Substitutions in a minibinder against a cysteine methyltransferase

Target, a cysteine methyltransferase or one domain of it: MSAVDAEEYVERVLACVEQIPPGRVSTYGAIAAVIGGGPRQVGSVMAHHGGPVPWWRVVRADGSLPPSHDGRATAHYDDEGTPYNSNGRVQMREAFWDPAEPDD

Starting binder, 77 residues: MSLKERMKKALKELLKKKGGDRVKAAKEFFKKWKKELKKAKKEDKKLYRMIKRFAKQMERATPKTVWEIVEELEKNL

Modelled complex:
């Protein structure tokens, strides 16, 4: 993959994250299913480039965030009405938003 | 001095603010720098894109989250 293709991939991930509505979340795997690559590659983009986008809206399948962002997300969830448990995990049954079906 | 360096200097001054004026100052910072970087976006398209994204976050920010966005920008510069 050329350097131009890598930059385009980063932008596709970030644009996808920007589509997630407030109060909702998606997963690394769900994003990868739409834009390509794998959940690890999406995770790498988020770790290195995700600061400018609503990074708290991208979680693991169990509703948890990677440790590097832990502790900052709950203020955003409170602001947006995102349901989460006392341990900080997003309640995925209520909050999951599928980027393959963005009409919800 | 480059546009990025001028913004970094202004960011250092913003980070010194305390109290309620911090929220207003932060919102004004992103509004100003989005405008400035748009005028010169050919010089640093990535910086403009980044600041436009932070400014969008700032539009929805509350007093509880405003300062976390400022600190996130600092980490990205």
């Amino acid at each position: 993959m050329s350097a131009v293709d890598a930059e385009e991939y980063v932008e596709r991930v970030l644009a996808c994250v920007e589509q997630i509505p407030p109060g909702r979340v998606s997963t690394y795997g769900a994003i990868a299913a739409v834009i390509g690559g794998g959940p690890r590659q999406v995770g790498s983009v988020m770790a290195h480039h995700g600061g400018p986008v609503p990074w708290w809206r991208v979680v693991r399948a169990d509703g948890s965030l990677p440790p590097s962002h832990d502790g900052r997300a709950t203020a955003h969830y409170d602001d947006e009405g995102t349901p989460y448990n006392s341990n900080g995990r997003v309640q995925m049954r209520e909050a999951f938003w599928d980027p393959a079906e963005p009409d919800d | 001095m480059s546009l990025k360096e001028r913004m970094k200097k202004a960011l250092k001054e913003l980070l010194k603010k305390k109290g309620g004026d911090r929220v207003k100052a932060a919102k004004e910072f992103f509004k100003k720098w989005k405008k400035e970087l748009k005028k010169a976006k050919k010089e640093d398209k990535k910086l403009y894109r980044m600041i436009k994204r932070f400014a969008k976050q700032m539009e929805r920010a509350t007093p509880k989250t405003v300062w976390e966005i400022v600190e996130e920008l600092e980490k990205n510069l």

The site on the target comprises an acidic helical stretch from Glu7 to Glu18, the nearby Pro22, a loop from Gly51 to Pro54 leading into Trp55 and Trp56, and a helix running from Arg72 to Glu80. The binder faces it with helices 3 and 4 and their connecting loop. All structures and binding outcomes here are computed predictions, not measurements. Substitutions are always in the binder, and the parent is the best design so far.

Trial 1. Arg53Glu + Lys64Ile + Thr65Glu + Glu72Gly. Arg53 forms salt bridges with target Glu11 and Glu18, Lys64 with target Asp78, and Glu72 with target Arg72; Thr65 hydrogen-bonds to target Asp79. With these substitutions in place, predicted binding is far weaker than the parent's. No reliable pose emerges. Removing salt bridges while placing acids beside target acids is a likely cause, though no substitution is isolated.

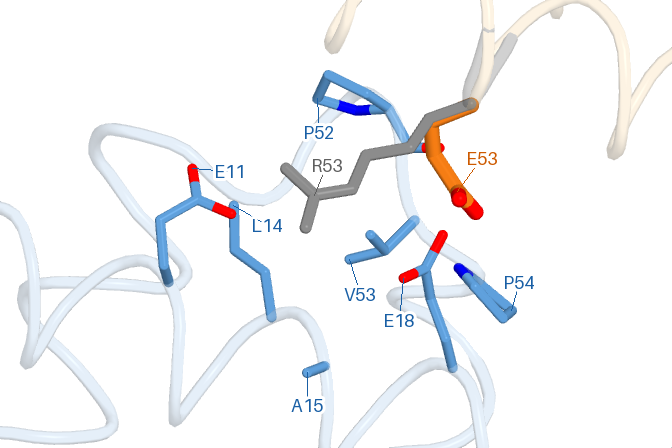
Arg53Glu laid onto the parent's pose near target Glu11 and Glu18, with the old side chain gray, the new one orange and target residues blue. Here and below, any dashes link polar atoms that lie close in one sampled model; the discussion ignores those that don't recur across predictions.

Trial 2. Arg60His. Arg60, in helix 3, rests against target Pro22, close to the like charge of target Arg57. Introducing histidine leaves predicted affinity about the same, and the parent stays. His60 makes no lasting contact, while binder Glu68 gains a hydrogen bond to target His76. Lost packing may be offset by that bond or by reduced repulsion.

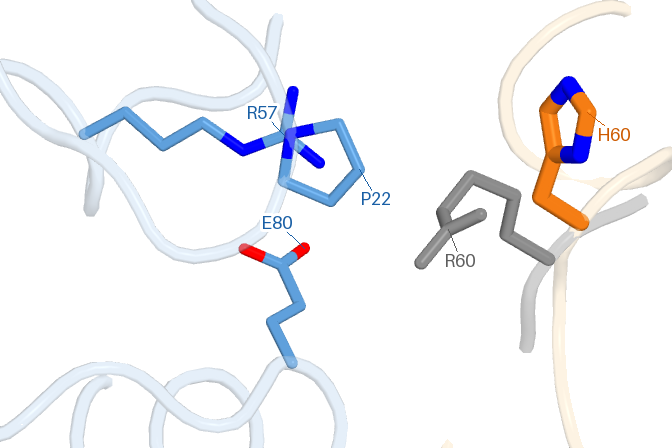
Arg60His with target Pro22, Arg57 and Glu80.

Trial 3. Glu68His. Glu68, in helix 4, only grazes target Arg72 and His76. The modelled interaction gains strength over the parent, and this variant replaces it. His68 lightly touches the same residues and target Ala75. Shedding an acid near an acidic surface may help, but such faint contacts explain little.

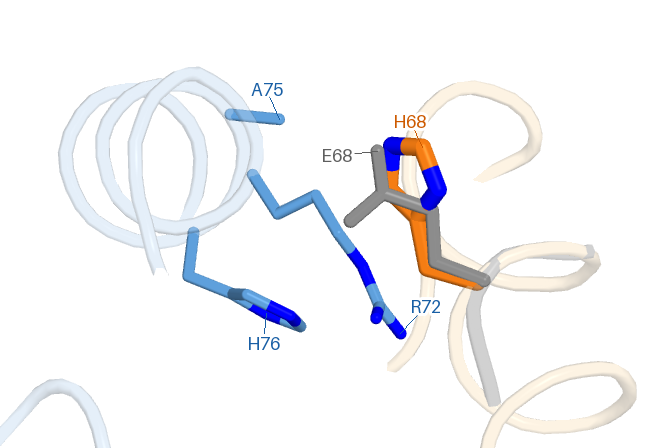
Glu68His with target Arg72, Ala75 and His76.

Trial 4. Gln57Arg. Gln57, in helix 3, hydrogen-bonds to the backbone of target Gly51, Pro52 and Val53 and lies against target Trp56. Introduced into the binder, arginine lowers the expected affinity. It packs against target Val53 and Trp56 but keeps only the Gly51 bond. Binder Glu72 trades its salt bridge with target Arg72 for a hydrogen bond to target Trp55, and binder Arg49 pairs with target Glu7. In this parent, the losses apparently outweigh the gains.

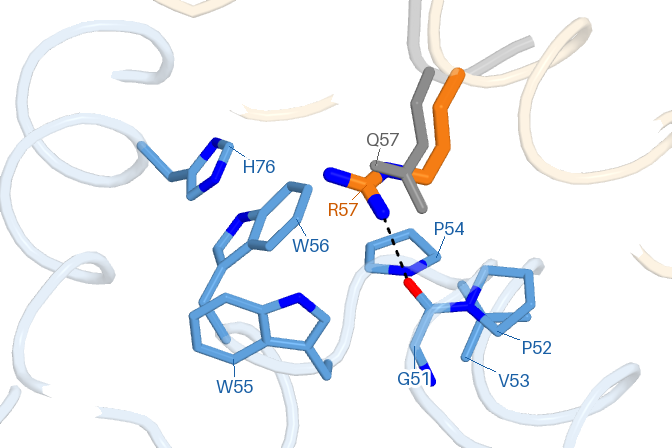
Gln57Arg with target Gly51, Pro52, Val53 and Trp56.

Trial 5. Lys46Arg + Gln57Glu + Arg60Tyr + Lys64Tyr. The lysines pair with target Glu7 and Asp78, Gln57 bonds to the target loop, and Arg60 meets target Pro22. This set is predicted to hurt binding severely. The variant has no dependable placement. Its more negative charge probably suits the site poorly, and glutamate cannot donate hydrogen bonds to backbone carbonyls as glutamine can.

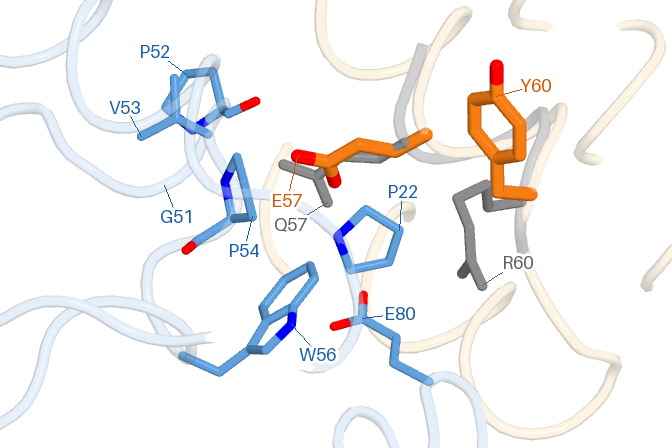
Gln57Glu and Arg60Tyr laid onto the parent's pose near target Pro22, Pro52 and Trp56.

Trial 6. Arg49Ser + Gln57His + His68Ile + Glu72Lys. Arg49 pairs with target Glu11 and Glu72 with target Arg72; Gln57 holds the target loop, and His68 brushes target His76. Under these substitutions, computed binding is far worse. The pose is uncertain. Two salt bridges become impossible and Lys72 would face a positive charge, which may together account for the drop.

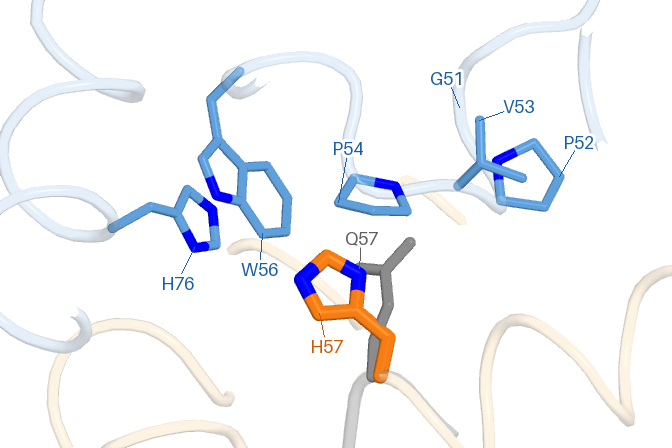
Gln57His laid onto the parent's pose near target Gly51, Val53 and Trp56.

Trial 7. Arg60Leu. Arg60 still sits against target Pro22, near target Arg57. With leucine in place, predicted binding is much weaker than the parent's. No trustworthy pose is found. Since histidine is tolerated without steady contacts, lost packing is an unlikely explanation; a purely hydrophobic side chain may fit these charged surroundings badly.

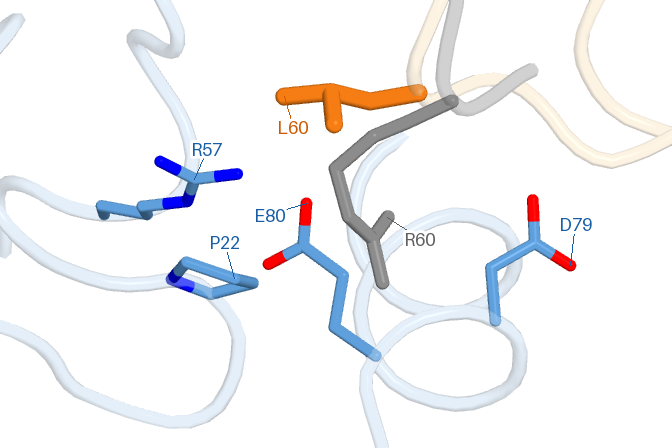
Arg60Leu laid onto the parent's pose near target Pro22, Arg57 and Glu80.

Trial 8. Lys46Met + Arg49Met + Arg53Gln + His68Tyr. The three basic residues of helix 3 engage target Glu7, Glu11 and Glu18, while His68 skims target Arg72 and His76. Introducing the set sharply lowers predicted affinity. The binder finds no settled position, plausibly because all its salt bridges to that acidic helix are removed at once.

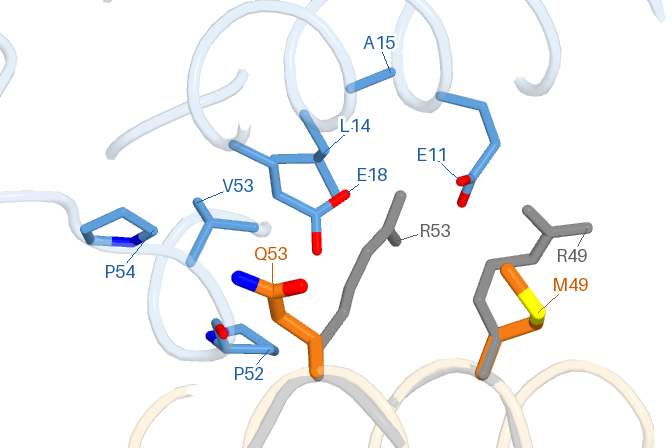
Arg53Gln and Arg49Met laid onto the parent's pose near target Glu11, Leu14 and Glu18.

Trial 9. Arg53Leu. Arg53 bridges target Glu11 and Glu18 and lies along target Leu14 and Pro52. The modelled interaction loses a great deal of strength against the parent. Leu53 still packs against target Glu18 and Pro52, but both bridges and the Leu14 contact are gone. Binder Lys56 pairs with target Glu18 instead, evidently without compensating. Position 53 appears to need charge as well as reach.

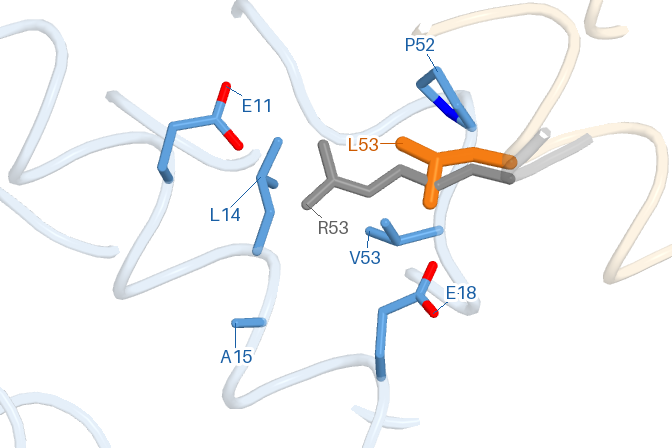
Arg53Leu with target Glu11, Leu14, Glu18 and Pro52.

Trial 10. Thr65Val. Thr65, in helix 4, contacts target Ala75 and His76 and hydrogen-bonds to target Asp79. Valine gives an improved predicted affinity and is carried forward. It packs against all three residues without the hydrogen bond, and binder Gln57 loses its bond to target Gly51. Valine has threonine's shape with a methyl replacing the hydroxyl, so this spot seems to reward nonpolar packing.

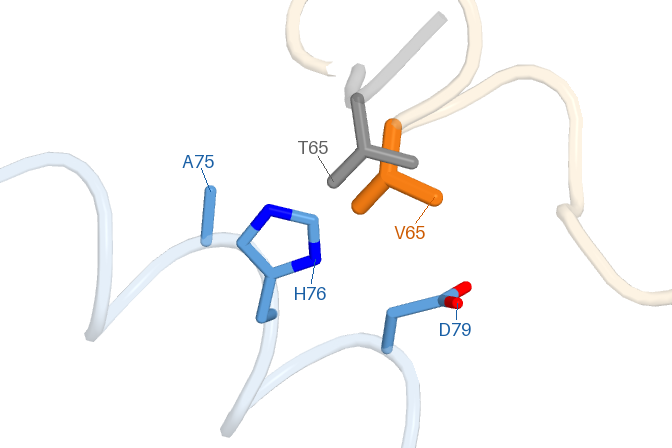
Thr65Val with target Ala75, His76 and Asp79.

Trial 11. Lys56Glu. Lys56, in helix 3, makes only glancing contact with target Glu18. This substitution is expected to hurt binding. Glu56 sits close to that same acid, so repulsion is the likely cost, even though binder Arg60 no longer lies close to target Arg57.

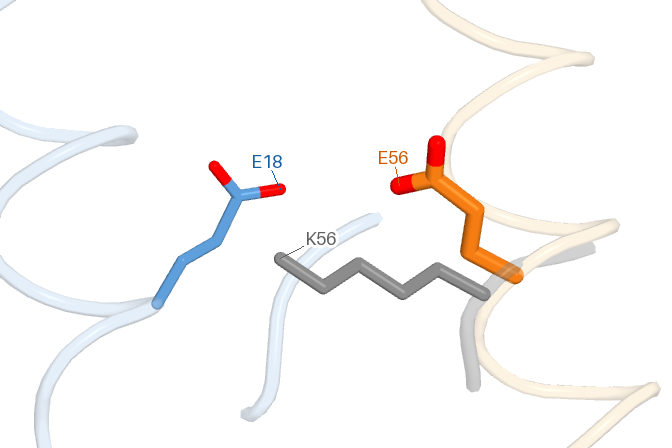
Lys56Glu with target Glu18.

Trial 12. Lys56Leu + Gln57His + Lys64Arg + Glu72Asp. In this parent, the lysines just reach target Glu18 and Asp79, Gln57 bonds to the backbone of target Pro52 and Val53, and Glu72 rests on target Gly51. Under these substitutions, predicted binding is far worse. Leu56 has no stable contact, and Arg64 only brushes the target. His57 packs along the target loop but bonds only to Pro52. Asp72 gains a hydrogen bond to target Trp55 and a salt bridge with target Arg72. These contacts do not explain so large a loss.

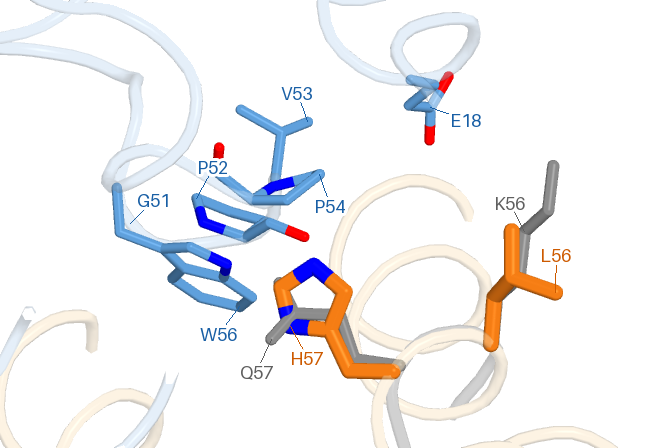
Gln57His and Lys56Leu with target Glu18, Pro52, Val53 and Trp56.

Trial 13. Gln57Arg + Thr62Ser + Glu72Asp + Asn76Ser. Gln57, Glu72 and, faintly, Asn76 contact the target loop; Thr62, between the binder helices, hydrogen-bonds to target Asp79. With this set in place, predicted binding is stronger, and all four substitutions pass into the new parent. Arg57 bonds to the target Gly51 backbone and packs against target Val53 and Trp56. Ser62 holds target Asp79 through both side chain and backbone, while Ser76 remains peripheral. Asp72 engages target Gly51, Trp55 and Arg72, and binder His68 now packs against and bonds to target His76. Unlike in trial 4, Arg57 coexists with a salt bridge from position 72, which may matter, but no substitution can be credited alone.

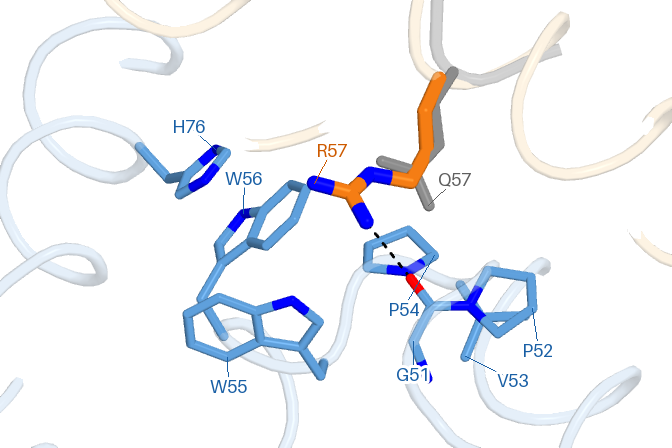
Gln57Arg with target Gly51, Val53, Trp55 and Trp56.

Trial 14. Arg57Lys. Binder Arg57 bonds to target Gly51 and lies against target Val53 and Trp56. Introducing lysine lowers predicted affinity. Lys57 adds a backbone bond to target Val53 and packing against target Pro52, but binder His68 loses its hold on target His76, and Asp72 its contact with target Gly51. The cost may therefore lie in how helix 4 sits.

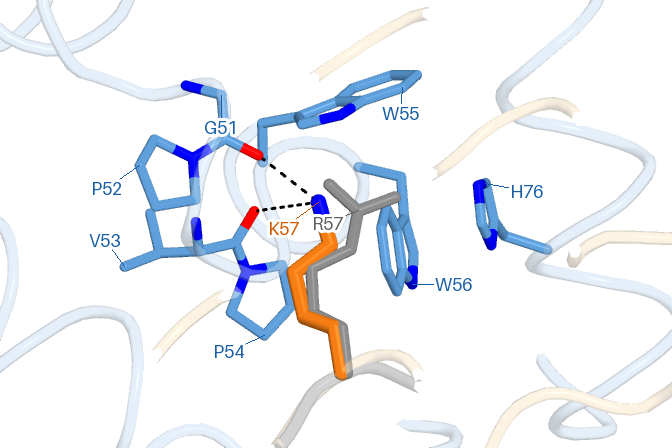
Arg57Lys with target Gly51, Val53, Trp56 and His76.

Trial 15. Arg60Tyr. Arg60 again contacts target Pro22 beside target Arg57. The modelled interaction is far weaker than the parent's. No credible pose remains to show why. As with leucine, a larger hydrophobic surface than histidine's may be unwelcome here.

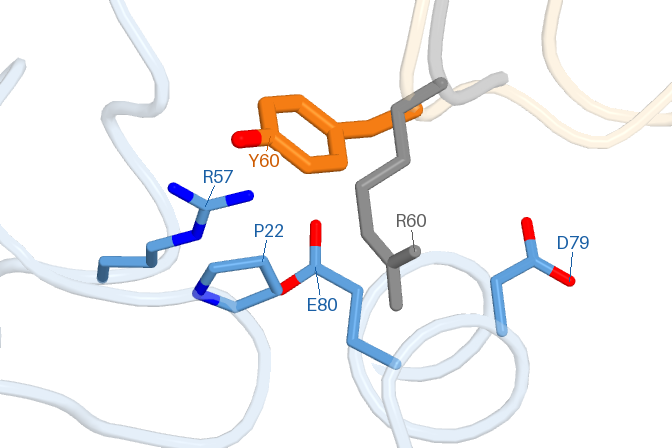
Arg60Tyr with target Pro22, Arg57, Asp79 and Glu80.

Trial 16. Phe54Tyr + Arg57Leu + Arg60Asn + Asp72Glu. Phe54 covers target Gly51 and Pro52, Arg57 bonds to target Gly51, Arg60 meets target Pro22, and Asp72 links target Trp55 and Arg72. Together these substitutions severely compromise expected affinity. The binder's placement is unresolved. Leucine's side chain cannot hydrogen-bond to the target loop, one possible cause among several.

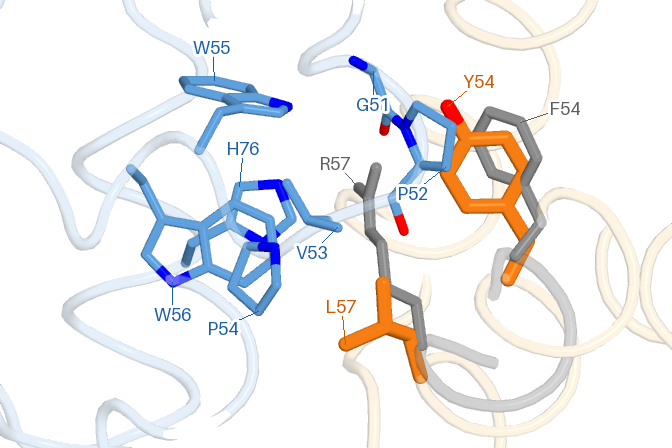
Arg57Leu and Phe54Tyr laid onto the parent's pose near target Gly51, Pro52 and Trp56.

Trial 17. Ala61Phe. Ala61, in the binder's connecting loop, scarcely reaches target Asp79. Phenylalanine is predicted to hurt binding greatly. It packs against target Glu7, Val10 and Leu14, a different part of the site, while binder Arg49 and Arg60 lose their packing against target Glu11 and Pro22. The ring probably does not fit the original arrangement and displaces the binder.

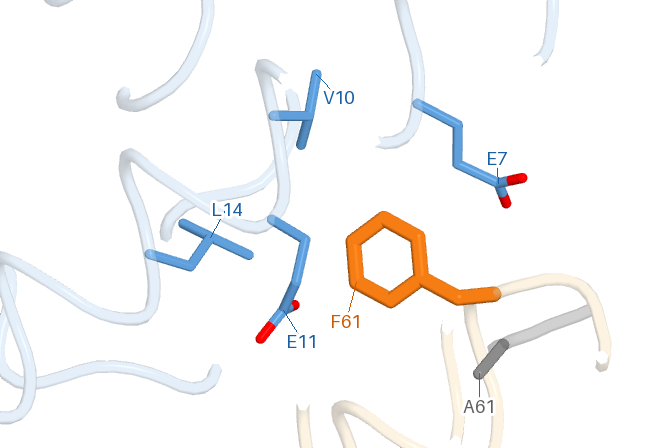
Ala61Phe with target Glu7, Val10 and Leu14, the parent laid onto the new pose.

Trial 18. His68Ile. His68 packs against target Arg72 and His76, bonding to His76 and making a backbone hydrogen bond with Arg72. Under this substitution, computed binding is worse. Ile68 keeps only the backbone bond; binder Glu71 also loses its salt bridge with target Arg72, and Asp72 its contact with target Gly51. The flat, polar histidine ring seems to support this whole patch.

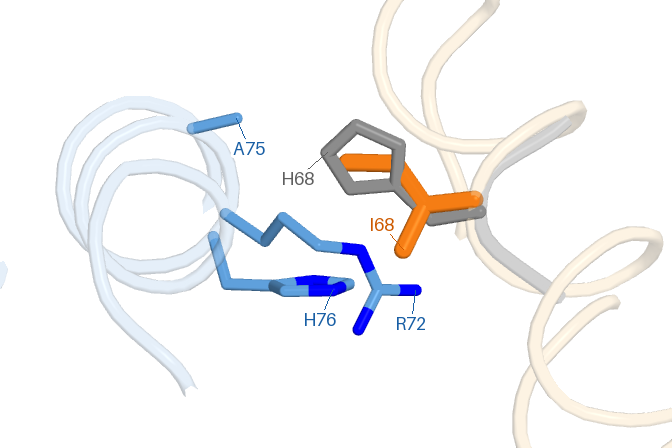
His68Ile with target Arg72, Ala75 and His76.

The best design is that of trial 13, carrying Gln57Arg + Thr62Ser + Thr65Val + Glu68His + Glu72Asp + Asn76Ser. Its interface is confidently modelled, and its predicted binding is far stronger than the starting binder's.

Final binder: MSLKERMKKALKELLKKKGGDRVKAAKEFFKKWKKELKKAKKEDKKLYRMIKRFAKRMERASPKVVWHIVEDLEKSL

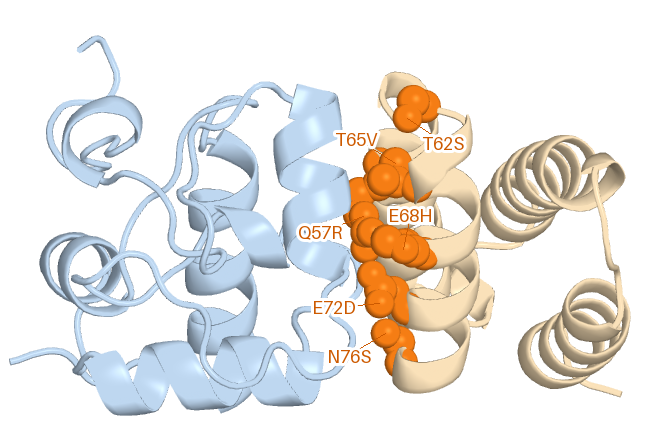
The final complex, target pale blue and binder pale orange, with side chains that differ from the start as orange spheres.

For this target, the predictions favor a basic helix 3 opposite target Glu7, Glu11 and Glu18, with Arg53 best supported and Lys46 and Arg49 alongside. Binder Met50 and Phe54 cover target Pro52, though neither is tested alone. Position 57 suits a hydrogen-bond donor to the target loop: glutamine in the earlier setting, arginine rather than lysine in the final one. Around the target helix from Arg72 to Asp79, the predictions favor a compact, nonpolar Val65 and the polar ring of His68. Ser62 and Asp72 supply hydrogen bonds and a salt bridge there, but their support comes only from a combined change. The changes to avoid are an uncharged residue at 53, an acid at 56, leucine or tyrosine at 60, a bulky ring at 61 and isoleucine at 68.